The target is a bacterial cysteine methyltransferase.

Target sequence: MKEPNERYRNFFHDVYEVVRLIPPGRVSTYGAIAGYLGSRQGARTVGWAMQAAHALSGPEYVPCHRVINRLGVLTGKQFFGSPTAMQEALEAEGVPIIDDQVQDFAQRFWDPSTELQA

Starting nanobody, numbered sequentially along its chain: QVQLVESGGGSVQAGGSLRLSCAASGVVSSIDFMGWFRQAPGKQREFVAAINLGYGTTYYADSVKGRFTITRDNAKNTMYLQMDSLKPEDTAVYYCNADVLTSTGPMIFYWGQGTQVTVSS

All structures and outcomes here are computed predictions, and none has been tested by experiment.

Step 1. Does a binder with T to I at position 57 and P to I at position 106 bind less well than its parent, the starting design?

Result: Yes, predicted binding is far weaker, and the variant cannot be placed reliably. In the parent, T57 in CDR2 rests against target Y8, while P106 in CDR3 only grazes target T75. Proline restricts the backbone, so losing it may unsettle the loop.

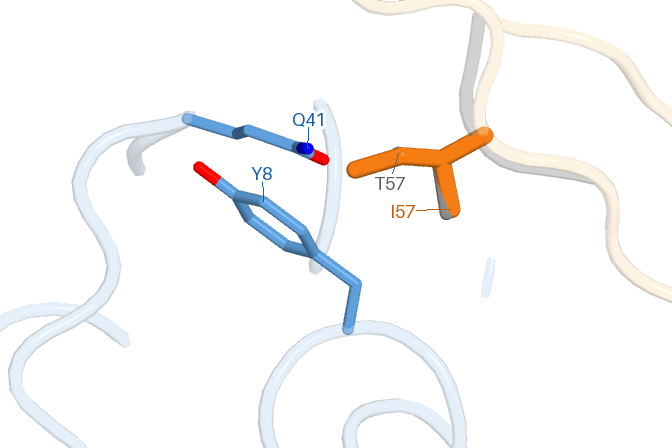
T to I at position 57, overlaid on the parent's pose, with the old side chain gray, the new one orange, and target Y8 and Q41 blue. These views use one predicted model apiece and draw its polar contacts as dashes; a bond that most other predictions lack is treated as absent in the text.

Step 2. What do Y to L at position 55 and F to Q at position 109 do to the strength of the complex?

Result: They are predicted to weaken it greatly, leaving no dependable pose. Binder Y55 lies against target Q41, and binder F109 against target W48, Q51 and F79. A polar glutamine is probably a poor substitute for a ring with two aromatic neighbours.

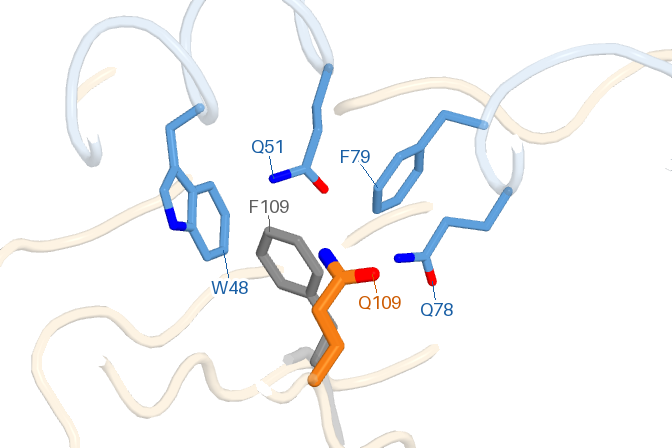
F to Q at position 109, overlaid on the parent's pose beside target W48, Q51, Q78 and F79.

Step 3. Would I regret ordering F to R at position 33 with D to T at position 99?

Result: Probably; modelled binding gets much worse, and the pose becomes uncertain. Binder F33 covers target T45 and W48, while binder D99 forms a salt bridge with target R44 and a hydrogen bond to W48. Removing an acid and adding a positive charge may make this surface repel R44.

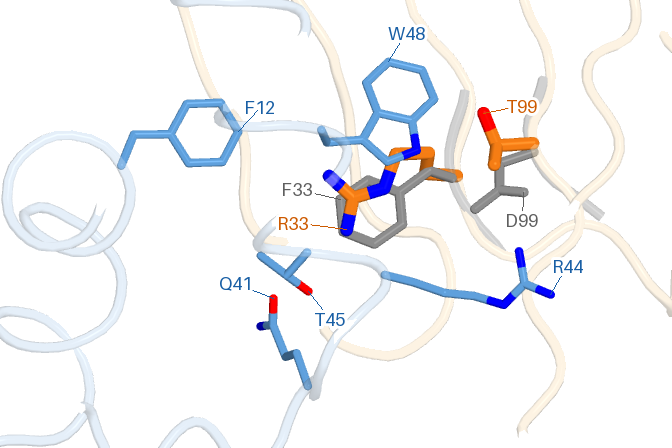
F to R at position 33 and D to T at position 99, overlaid on the parent's pose near target R44, T45 and W48.

Step 4. Is binding preserved, improved or reduced following F to M at position 33 and T to I at position 57?

Result: Predicted binding improves, and this variant becomes the parent. Binder M33, flexible but still hydrophobic, keeps the contacts with target T45 and W48. Binder position 57 trades target Y8 for Q41, which binder Y55 releases. Binder Y59 also reaches target F11, and binder N97 gains a hydrogen bond to target Q51. Since I57 is tolerated here, losing proline looks the likelier problem in step 1.

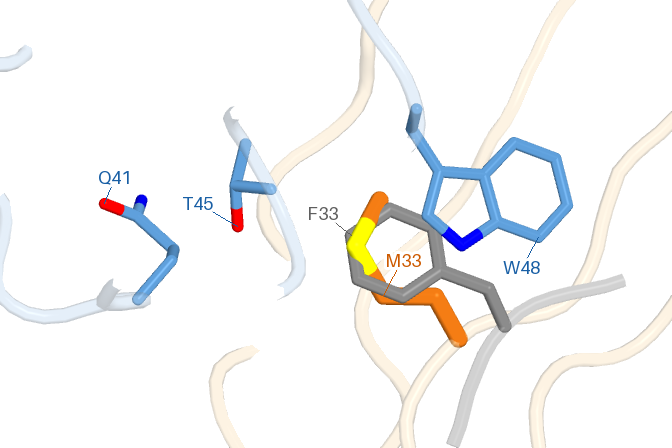
F to M at position 33, with target Q41, T45 and W48.

Step 5. Is a variant with Y to N at position 55 and D to F at position 99 worth synthesizing for tighter binding?

Result: No, it is expected to bind far worse, and no convincing pose emerges. Binder Y55 now only brushes target R40, so suspicion falls on position 99. Phenylalanine can supply neither the salt bridge to target R44 nor the hydrogen bond to target W48.

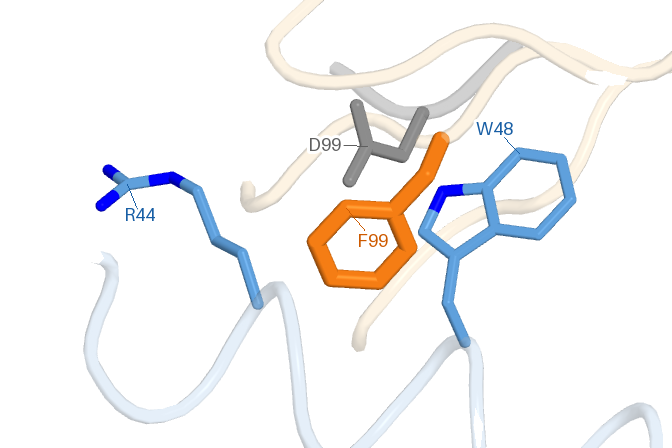
D to F at position 99, with target R44 and W48.

Step 6. Does a variant with Y to G at position 55 and N to G at position 97 bind less well than the parent?

Result: No, it is predicted to bind about as well, and the parent stays. Binder G55 has no lasting contact, and G97 loses the hydrogen bond to target Q51 and most contact with W48. Binder I57 and Y59 give up interactions with target Q41, as binder M107 does with target R44. A new hydrogen bond from binder N52 to Q41 may partly compensate.

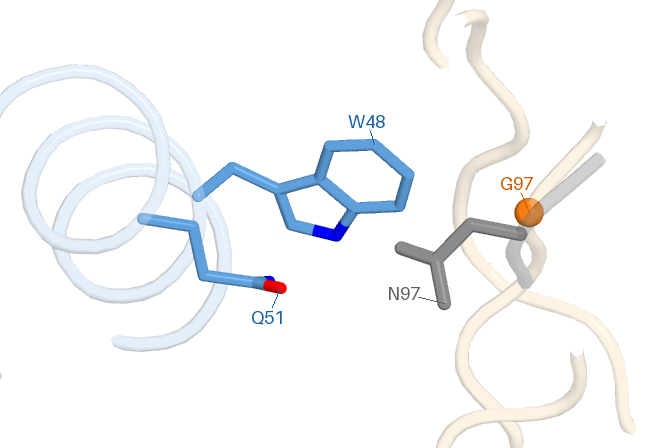
N to G at position 97, with target W48 and Q51.

Step 7. What do Y to R at position 59 and V to I at position 100 do to the strength of the complex?

Result: They weaken it sharply in the prediction, leaving its arrangement unclear. Binder Y59 sits against target F11, F12 and T45 and hydrogen-bonds to Q41. Binder V100 meets target R44 through its backbone, which isoleucine shares, so replacing the ring with a charge seems the costlier change.

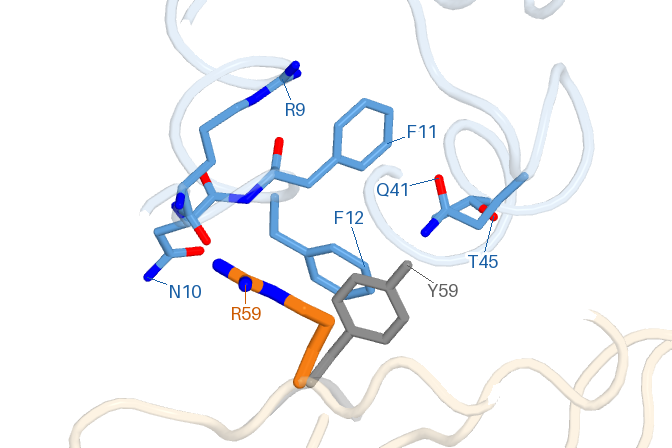
Y to R at position 59, overlaid on the parent's pose near target F11, F12, Q41 and T45.

Step 8. Would I regret ordering D to R at position 32 with F to M at position 109?

Result: Probably; computed binding is much poorer, with no trustworthy pose. Binder D32 lies at the edge of target R44, where another arginine could be repelled. Methionine at 109 stays hydrophobic but lacks the flat ring that meets target W48 and F79. Either change could be responsible.

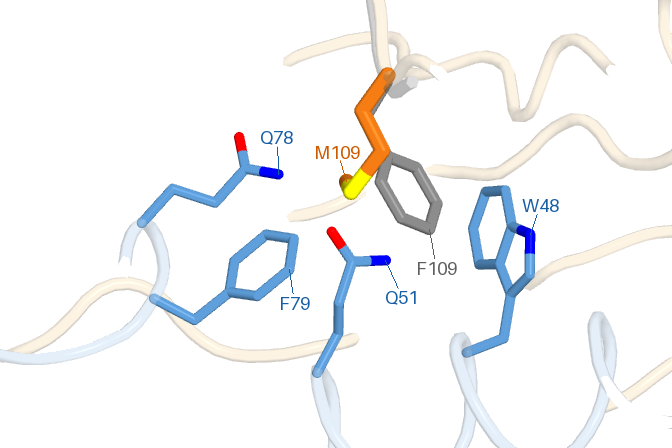
F to M at position 109, overlaid on the parent's pose beside target W48, Q51, Q78 and F79.

Step 9. Is binding preserved, improved or reduced following A to F at position 50 and Y to N at position 59?

Result: Predicted binding is greatly reduced, and the binder's placement is uncertain. Binder A50 already touches target W48, so phenylalanine may not fit. Asparagine at 59 is probably too short and polar to replace tyrosine against target F11 and F12.

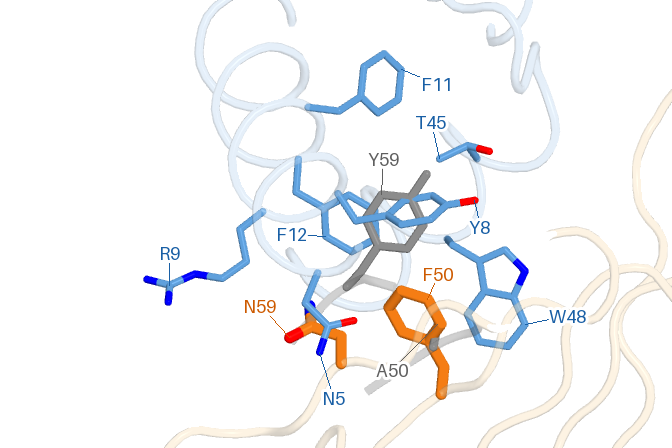
A to F at position 50 and Y to N at position 59, with target F11, F12, T45 and W48.

Step 10. Is a variant with M to A at position 107 and F to I at position 109 worth synthesizing for tighter binding?

Result: No, it is modelled as binding far worse, without a reliable pose. Alanine likely falls short of target R44 and G47, which binder M107 touches. Glutamine, methionine and isoleucine at 109 have all accompanied large losses, suggesting that the ring matters, although each comes with another change.

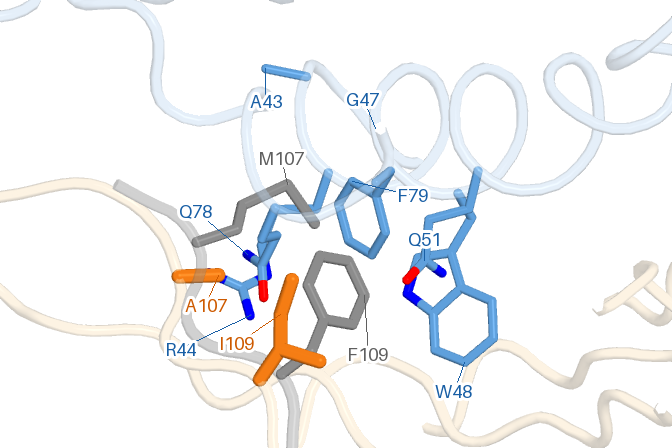
M to A at position 107 and F to I at position 109, overlaid on the parent's pose near target R44, G47, W48 and F79.

Step 11. Does a variant with L to I at position 101 and M to Q at position 107 bind less well than the parent?

Result: No, it is predicted to bind better and becomes the parent. Both new side chains rest against target R44. Binder Q107 gives up target G47 but adds a hydrogen bond to the R44 backbone. That bond may help outweigh the loss of the salt bridge between binder D99 and R44, though the two changes are not tested separately.

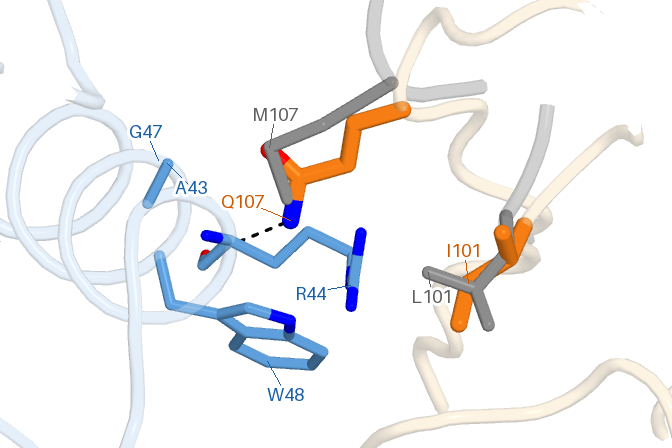
L to I at position 101 and M to Q at position 107, with target A43, R44, G47 and W48.

Step 12. What do A to G at position 50 and I to L at position 57 do to the strength of the complex?

Result: The modelled complex is much weaker and has no well-defined pose. Binder I57 now only skims target Q41. Glycine at 50 removes the methyl group touching target W48 and may loosen the backbone. Together with step 9, this hints that alanine is about the size that fits.

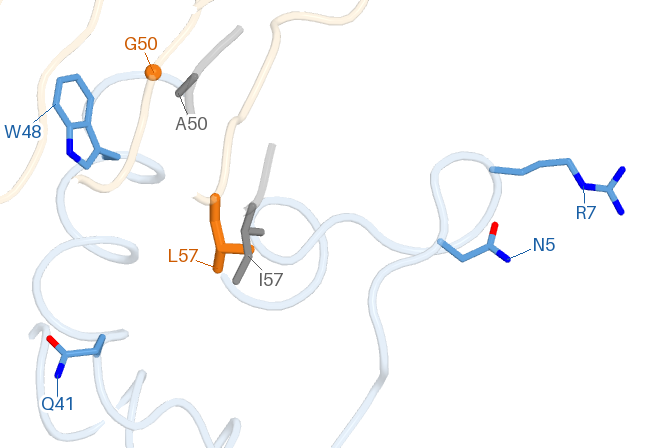
A to G at position 50 and I to L at position 57, with target N5, R7, Q41 and W48.

Step 13. Would I regret ordering D to G at position 32 with Y to D at position 55?

Result: No, predicted binding improves, and this variant becomes the parent. Before and after, binder position 32 only grazes target R44, and position 55 makes no lasting contact. The benefit seems indirect: binder M33 and D99 now press against R44, and D99 recovers its salt bridge. Glycine may let CDR1 adjust, but either change could contribute.

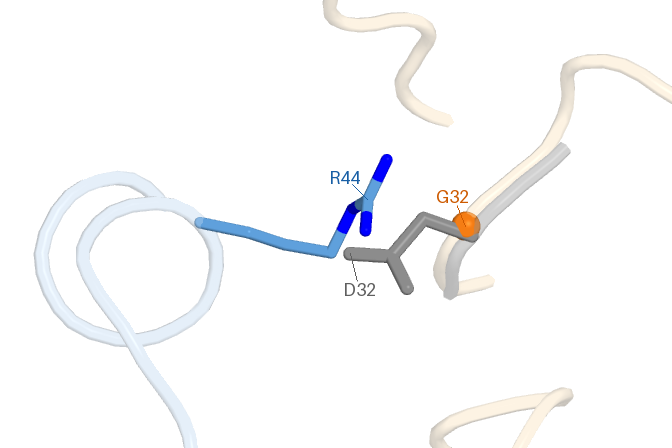
D to G at position 32, with target R44.

Step 14. Is binding preserved, improved or reduced following G to Y at position 35 and Y to N at position 59?

Result: Computed binding falls steeply, and no clear pose remains. Binder G35 lies just within reach of target W48, where tyrosine may crowd the interface. Asparagine again removes the ring of binder Y59, which in this parent contacts target F12 and T45.

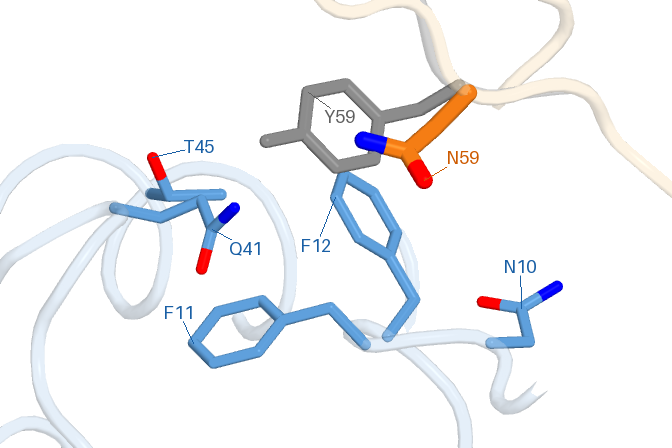
Y to N at position 59, overlaid on the parent's pose near target F11, F12, Q41 and T45.

Step 15. Is a variant with G to D at position 35 and S to G at position 103 worth synthesizing for tighter binding?

Result: No, expected binding is far worse, and the pose is unresolved. Binder S103 has no stable target contact, though glycine could loosen its loop. The likelier cost is at 35, where aspartate adds bulk and charge beside target W48.

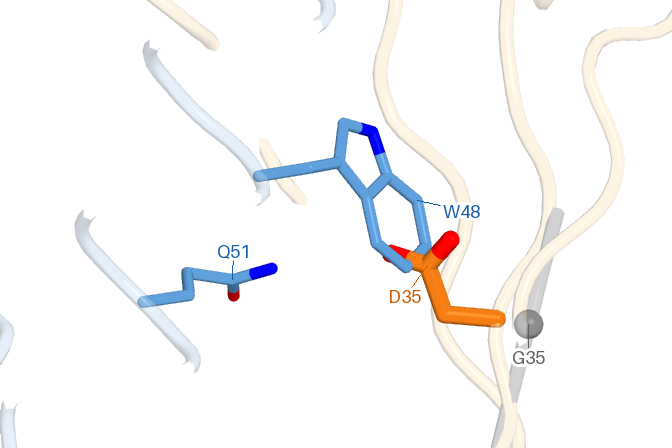
G to D at position 35, overlaid on the parent's pose beside target W48 and Q51.

Step 16. Does a variant with T to I at position 58 and A to W at position 98 bind less well than the parent?

Result: Yes, it is predicted to bind much less well. Binder position 58 has no consistent contact either way, and binder W98 loses only alanine's faint touch on target W48. The contacts do not explain so large a drop.

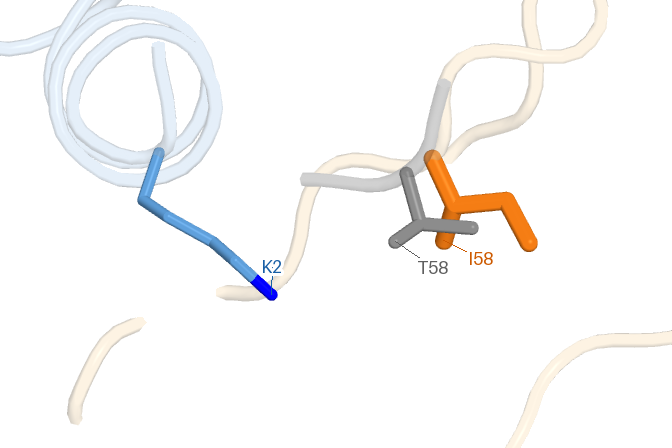
T to I at position 58, with target K2.

Step 17. What do T to E at position 58 and S to T at position 103 do to the strength of the complex?

Result: Nothing notable is predicted, so the parent stays. Neither binder position holds a lasting target contact before or after, which may be why both accept another polar side chain.

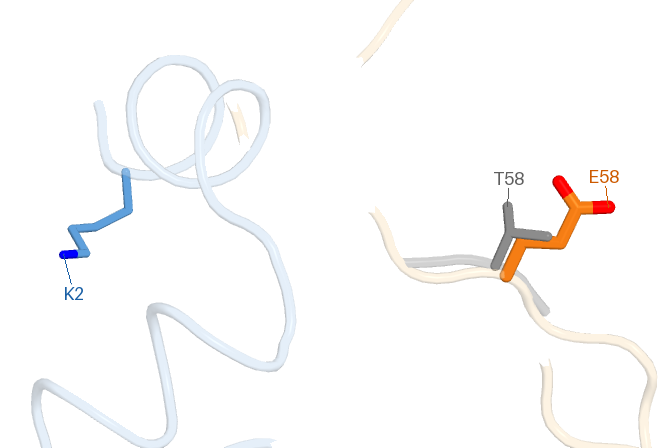
T to E at position 58, with target K2.

The best design is the variant from step 13, which also carries the changes from steps 4 and 11. It is predicted to bind far better than the start, with a confidently modelled interface.

Final sequence: QVQLVESGGGSVQAGGSLRLSCAASGVVSSIGMMGWFRQAPGKQREFVAAINLGDGITYYADSVKGRFTITRDNAKNTMYLQMDSLKPEDTAVYYCNADVITSTGPQIFYWGQGTQVTVSS

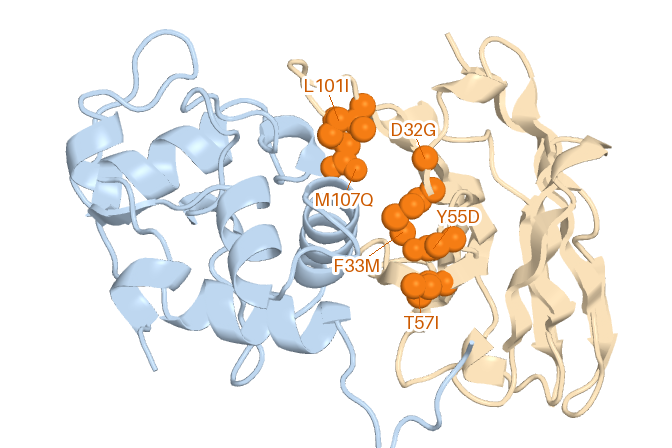
The whole final complex, with the target pale blue, the binder pale orange and the side chains that differ from the start as orange spheres.

The predictions favor a binder that surrounds target W48 and holds target R44, though the changes come in pairs and individual preferences are inferred. Around W48, they favor hydrophobic M33, aromatic F37 and F109, and small G35 and A50 on the binder. At R44, they favor an acid at binder position 99, an aliphatic side chain at 101 and a hydrogen-bonding glutamine at 107. The rings of binder F47 and Y59 cover target F12, and binder P106 rests on target T75. Binder N97 hydrogen-bonds to target Q51 but appears replaceable, and position 55 accepts quite different residues.

The predictions argue against removing the binder's rings at 59 and 109, its acid at 99 or its proline at 106. They also disfavor arginine at 32 or 33, a change of size at 50, and added bulk at 35 or 98.